# Reading a nanobody's interface with a DUF7674 protein

The surface this nanobody covers runs from the target's N-terminus across a helical face and into a loop, mixing charged and polar side chains with hydrophobic ones. The target is a DUF7674 family protein from Enterobacterales, possibly a single domain of it. All structures and binding outcomes here are computed, and none comes from a laboratory measurement.

Target sequence: MKNSTTNYIRVFTEKSEYIKNAVNICLEYWSPEEAPLILLFASIGKALANQFDELSDTERELLFQHVEDGMLSNDDDLATAVATGLVESIVNASNGNDELWRRIEKKLGSESQKHAIAWRNFGQ

Starting nanobody: QVQLVESGGGLVQPGGSLRLSCAASGITLSDYNAGWYRQAPGKQRELVARSYSDGSTDYADSVKGRFTISRDNDKSTVYLQMNSLKPEDTAVYYCNIYRIDWEVVKIISSWGQGTQVTVSS

Here is the predicted structure of the unmutated complex.
Amino acid sequence: MKNSTTNYIRVFTEKSEYIKNAVNICLEYWSPEEAPLILLFASIGKALANQFDELSDTERELLFQHVEDGMLSNDDDLATAVATGLVESIVNASNGNDELWRRIEKKLGSESQKHAIAWRNFGQ
Amino acid sequence: QVQLVESGGGLVQPGGSLRLSCAASGITLSDYNAGWYRQAPGKQRELVARSYSDGSTDYADSVKGRFTISRDNDKSTVYLQMNSLKPEDTAVYYCNIYRIDWEVVKIISSWGQGTQVTVSS
């Protein structure tokens, strides 16, 4: 895992104990092997959606801005992992709960929102 | 320098018991999760049991009710009590310790060299 990707994930774990716990579970499930990057990002996205209402307004702003920063990364591998792992997981975890989706949609940055809406409309 | 030394393996008849020990040096064992793995000839290494730093445990289905993992953090030692041993338990048994390094978001782990357990008539 590249240092830039490591740093990106660490920021999430520093800002939310819920996300740190999700990352912990994923890393331990795959132990002693390295967890697949896409699944690690999926764990983060799922935690963001499932714990959305437990987050403060400040936490939501910081965490969802960090998602958008990943979508805009000059590291193409990181940006792809954020889009396909993290953002798509947020959408999948909100399926069947339109009220939650509407609240999440309001917090998504421009590039995150474009990808999430496209994914949601595609049939997931 | 982290070192893990397994002991307590040997030859035992079916239905017998053995107690494996794993002495861990160079670490504070209470900060680590610990596990026993085994590898039979021609097979992949597989998880047998885990002892998490929070006190919880986990077991492979094939050993539940027969094996018990435990630890003594003061002696820096992890144990595997193996009862009702079967020929299919024959393998090299490895001790593993790990923790998550949150600075780099990675598993940091160490392995012992293994101890042979042979269950044969």

Residues are numbered sequentially along each chain, without an antibody numbering scheme. Every change is in the binder, and each mutant is compared with the template, the best design up to that point.

## W102N

What is the binding outcome of W102N?

Prediction: A large reduction. The binder's W102, in CDR3, spreads its ring over the target's helical residues T13, K20, V23 and N24. With asparagine there, the model finds no reliable pose. A small polar amide probably cannot replace that nonpolar surface.

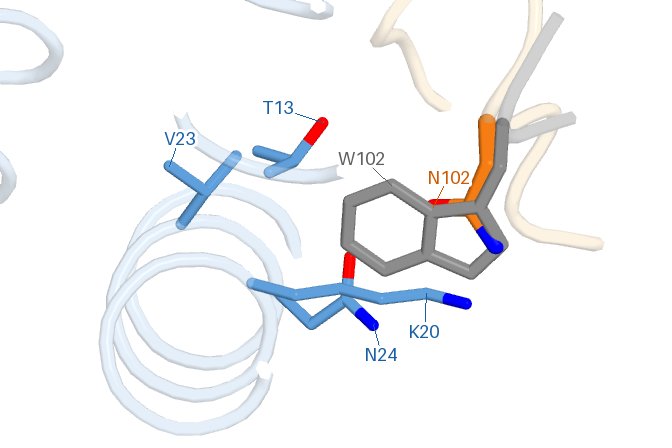
W102N beside the target's T13, K20, V23 and N24, with the old side chain gray, the new one orange and target residues blue. Here and below, any dashes link polar atoms that lie close in one sampled model; only those that persist from model to model count as bonds in the text.

## Y98L/I100S/E103D/V104F

Is Y98L/I100S/E103D/V104F affinity-enhancing, affinity-reducing or neutral?

Prediction: Strongly affinity-reducing. In the template's CDR3, Y98 rests on target E28, I100 lies against N24 and L27, the backbone of E103 hydrogen-bonds to R10, and V104 meets T6. The mutant cannot be placed with confidence, and with all these sites altered together, no single change can be blamed.

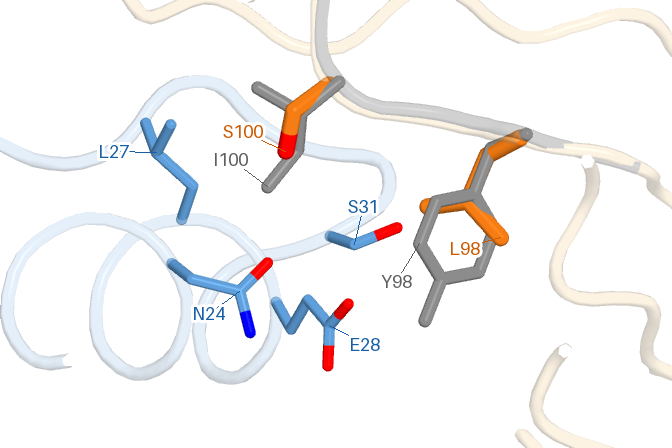
I100S and Y98L laid onto the template's pose, near the target's N24, L27, E28 and S31.

## W102Q

Does the W102Q mutant bind more tightly than the template?

Prediction: No, binding is much weaker. Glutamine reaches farther than asparagine, yet again no dependable pose emerges. Length alone does not seem to make an amide suit the patch around target K20 and V23.

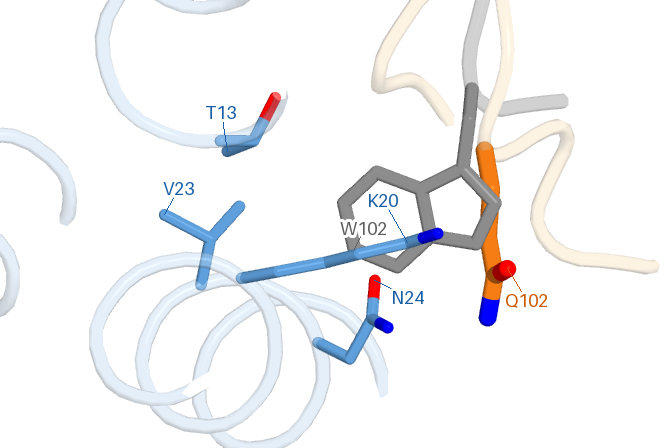
W102Q with the target's T13, K20, V23 and N24.

## I107N

How does the I107N mutant bind compared with the template?

Prediction: Far more tightly. Isoleucine at this CDR3 position leans on target L27. Asparagine turns to the neighboring loop, hydrogen-bonding to S31 and the backbone of P32 while resting against that proline.

Binder N96 also gains contact with P32, although binder I100 leaves N24 and binder K106 leaves M1. The loop's exposed polar groups appear to reward a hydrogen-bonding partner. This mutant becomes the template.

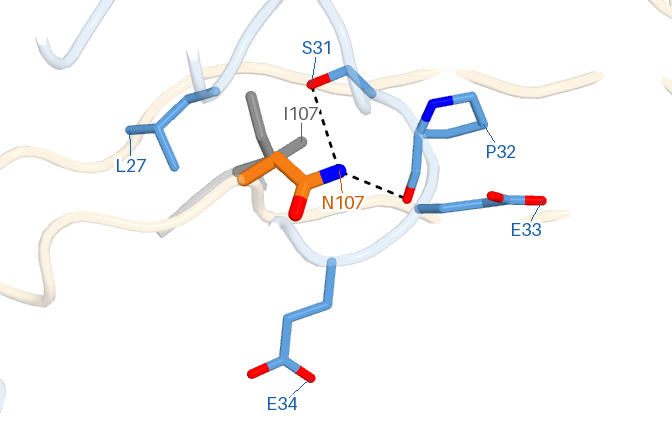
I107N among the target's L27, S31, P32, E33 and E34.

## E103Y

Is binding lower or higher after E103Y?

Prediction: Neither; essentially the same. The hydrogen bond to target R10 comes from the binder's backbone, so it survives the swap. Tyrosine also lies against R10, but that brings no evident gain, and the template keeps E103.

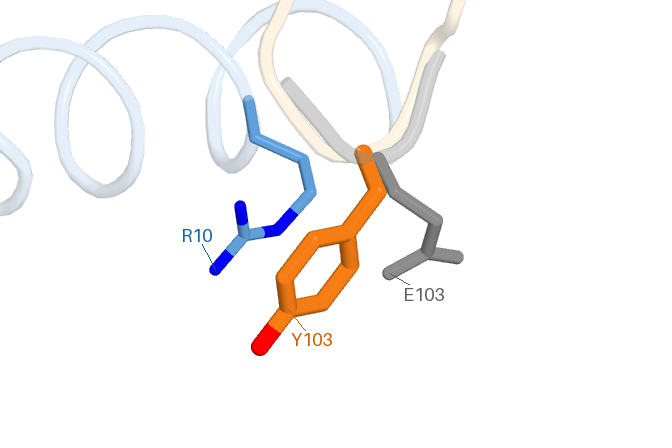
E103Y next to the target's R10.

## W102L

Would the W102L mutant bind more weakly than the template, or more strongly?

Prediction: More strongly, most likely. Of tryptophan's partners on the target, T13, K20, V23 and N24, leucine retains only K20. The hydrogen bond from binder N33 to target E28 also disappears, so the contacts do not explain the gain.

Unlike the amides, which were tried before I107N, leucine keeps the position hydrophobic and may suit the hydrocarbon stem of K20. W102L is carried forward.

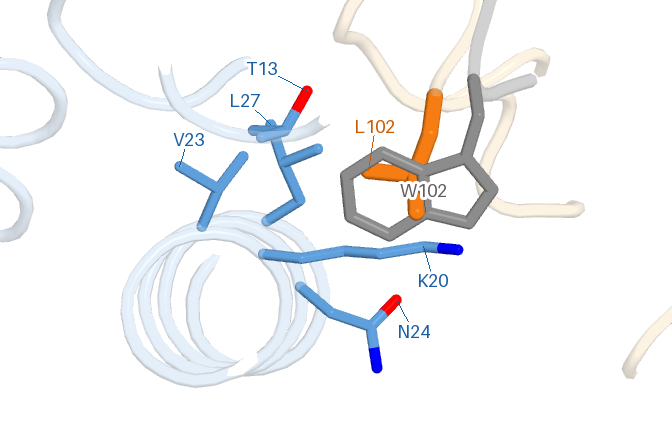
W102L facing the target's T13, K20, V23, N24 and L27.

## R50E/Y52F/Y98F/L102I

What does R50E/Y52F/Y98F/L102I do to binding?

Prediction: A large reduction. In the template's CDR2, R50 grazes target S31 and P32, and Y52 grazes E28. Binder Y98 now hydrogen-bonds to E28 and lies along E28, S31 and P32, while L102 rests on K20.

The mutant has no trustworthy pose. Removing the Y98 hydroxyl or bringing negative charge toward an acidic loop could hurt, but neither effect is isolated.

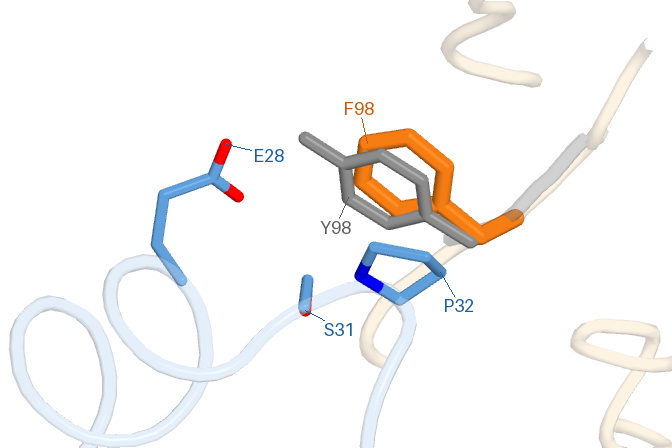
Y98F laid onto the template's pose, beside the target's E28, S31 and P32.

## Y98F/L102W/V105L/S109Y

Should Y98F/L102W/V105L/S109Y be classed as affinity-enhancing, affinity-reducing or neutral?

Prediction: Strongly affinity-reducing. These CDR3 changes remove the hydroxyl available to target E28 and add bulk where L102 meets K20, V105 meets M1 and I9, and S109 brushes P32. The model cannot settle on a pose. Y98F is shared with the previous mutant, which makes it a suspect without establishing it as the cause.

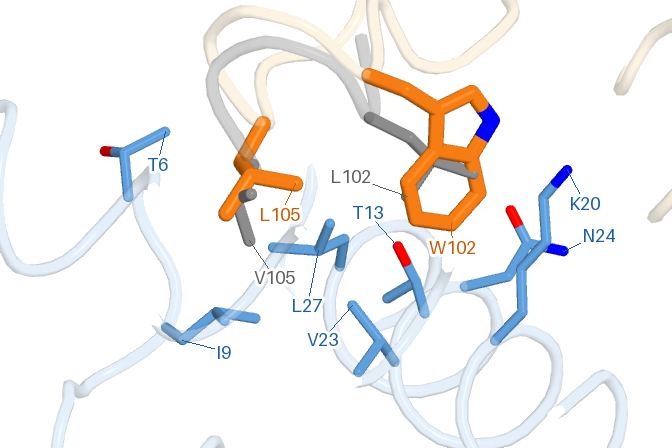
V105L and L102W near the target's T6, I9, T13, K20, V23, N24 and L27.

## I100Y

Does I100Y make the binder hold the target more tightly?

Prediction: No, binding is much weaker. The template's I100 makes a hydrophobic contact with target L27, whereas the tyrosine mutant has no convincing placement. The site may need a compact nonpolar side chain and lack room for a ring.

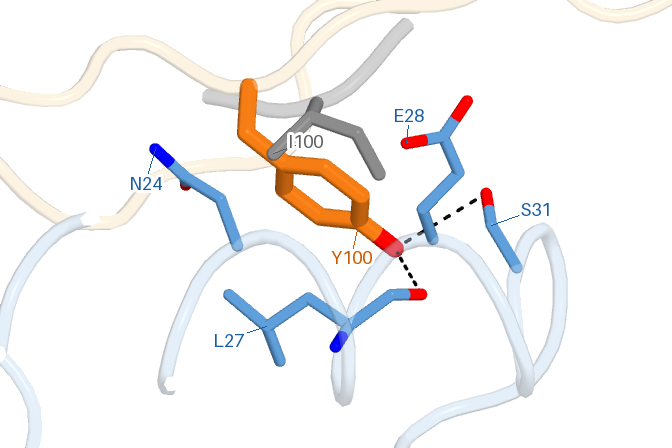
I100Y with the target's N24, L27, E28 and S31.

## S53T/E103Y/V104L/V105I

How does S53T/E103Y/V104L/V105I compare with the template in binding?

Prediction: It binds more tightly. Binder I105 adds target T6 to valine's contacts with M1 and I9. Y103 keeps the backbone hydrogen bond to R10 and trades the salt bridge that E103 makes in this template for packing. L104 only skims M1, T6 and R10, and position 53, in CDR2, has no consistent contact before or after. Binder N107 loses its bond to the P32 backbone.

Fuller packing near the target's N-terminus is a plausible reason, though no change can be credited alone. All four enter the template.

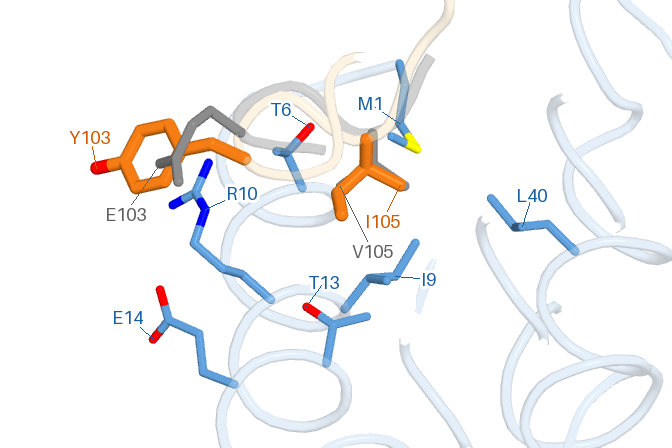
V105I and E103Y by the target's M1, T6, I9, R10, T13, E14 and L40.

## L104E

Does L104E leave binding lower or higher?

Prediction: Neither; about the same. Like leucine, glutamate makes only glancing contact with target M1, T6 and R10, and it forms no salt bridge to the arginine. This position seems too peripheral for the swap to matter, and L104 stays.

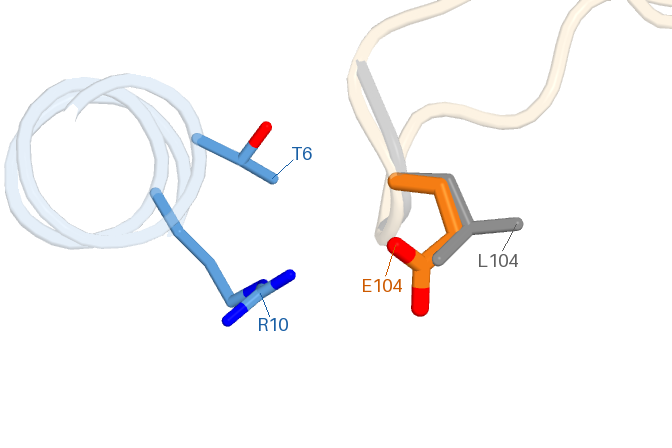
L104E near the target's T6 and R10.

## Y98L

Would the Y98L mutant bind more weakly or more strongly?

Prediction: Much more weakly, most likely. Tyrosine hydrogen-bonds to target E28 and lies against E28 and S31, while leucine keeps only the S31 contact. Binder I100 picks up E28, but the hold on the loop unravels: R50 loses its hydrogen bond to the S31 backbone, N107 its bond to S31, and N96 its contact with P32.

Tyrosine therefore appears to brace its neighbors as well as bind E28. The template keeps it.

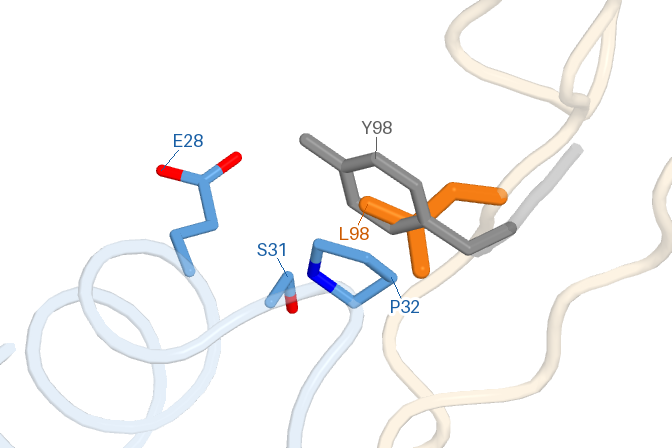
Y98L beside the target's E28, S31 and P32.

## N33Y

What is the outcome for binding of N33Y?

Prediction: A reduction. In CDR1, binder N33 hardly reaches target E28. Tyrosine both hydrogen-bonds to E28 and presses against it, and binder N107 gains packing on S31. These added contacts do not account for the decline, a reminder that more contact need not mean a better design. N33 is retained.

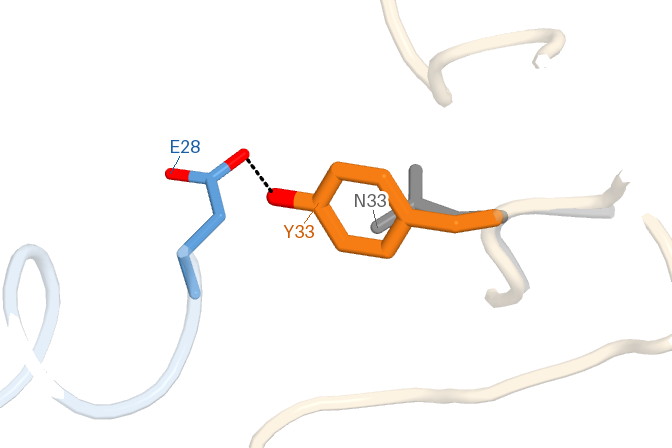
N33Y next to the target's E28.

## I100E

Is I100E affinity-enhancing, affinity-reducing or neutral?

Prediction: Strongly affinity-reducing. Isoleucine's contact with target L27 gives way to an uncertain pose. A carboxylate is probably a poor partner for leucine and may be repelled by nearby target E28. Together with I100Y, this suggests that both size and polarity matter here.

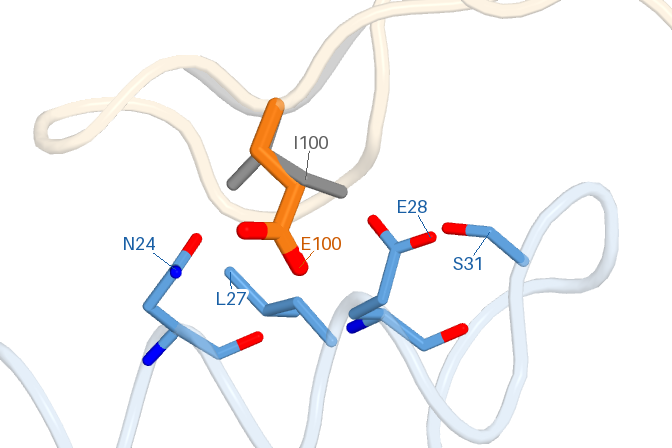
I100E laid onto the template's pose, near the target's N24, L27, E28 and S31.

## N107D

Does the N107D mutant bind more tightly than the template?

Prediction: No, binding is much weaker. In this template, N107 hydrogen-bonds to target S31 and the backbone of E33. Aspartate touches S31 and P32 but makes neither bond. Despite its similar shape, it lacks the amide's hydrogen-bond donor and brings negative charge close to target E33 and E34, either of which could explain the loss.

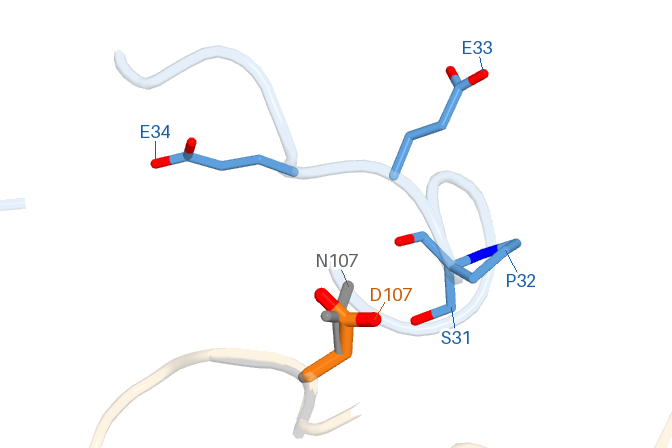
N107D by the target's S31, P32, E33 and E34.

## What this target wants

The best design combines S53T/W102L/E103Y/V104L/V105I/I107N. It has a confidently modelled interface and is predicted to bind far better than the starting nanobody.

Final sequence: QVQLVESGGGLVQPGGSLRLSCAASGITLSDYNAGWYRQAPGKQRELVARSYTDGSTDYADSVKGRFTISRDNDKSTVYLQMNSLKPEDTAVYYCNIYRIDLYLIKNISSWGQGTQVTVSS

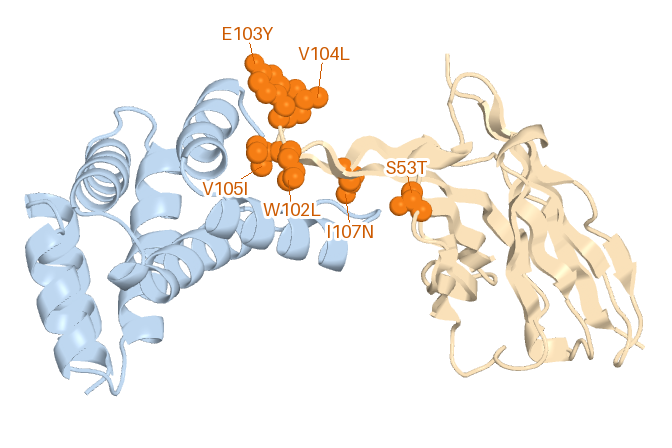
The whole final complex, with the target pale blue, the binder pale orange and side chains that differ from the start as orange spheres.

Around the target's E28 and its S31 loop, the predictions favor neutral hydrogen-bonding side chains: tyrosine at binder position 98 and asparagine at 107. Binder R50 supports them by bonding to the S31 backbone, while N96 and the framework's Y37 and W111 gather around P32.

Along the helical face, they favor medium-sized hydrophobic residues: I100 against target L27, L102 against K20 and N24, and, less certainly, I105 against M1, T6 and I9. Position 103 holds R10 through its backbone and accepts glutamate or tyrosine, while 104 accepts leucine or glutamate.

The predictions argue against amides at 102, tyrosine or glutamate at 100, leucine at 98, aspartate at 107 and tyrosine at 33.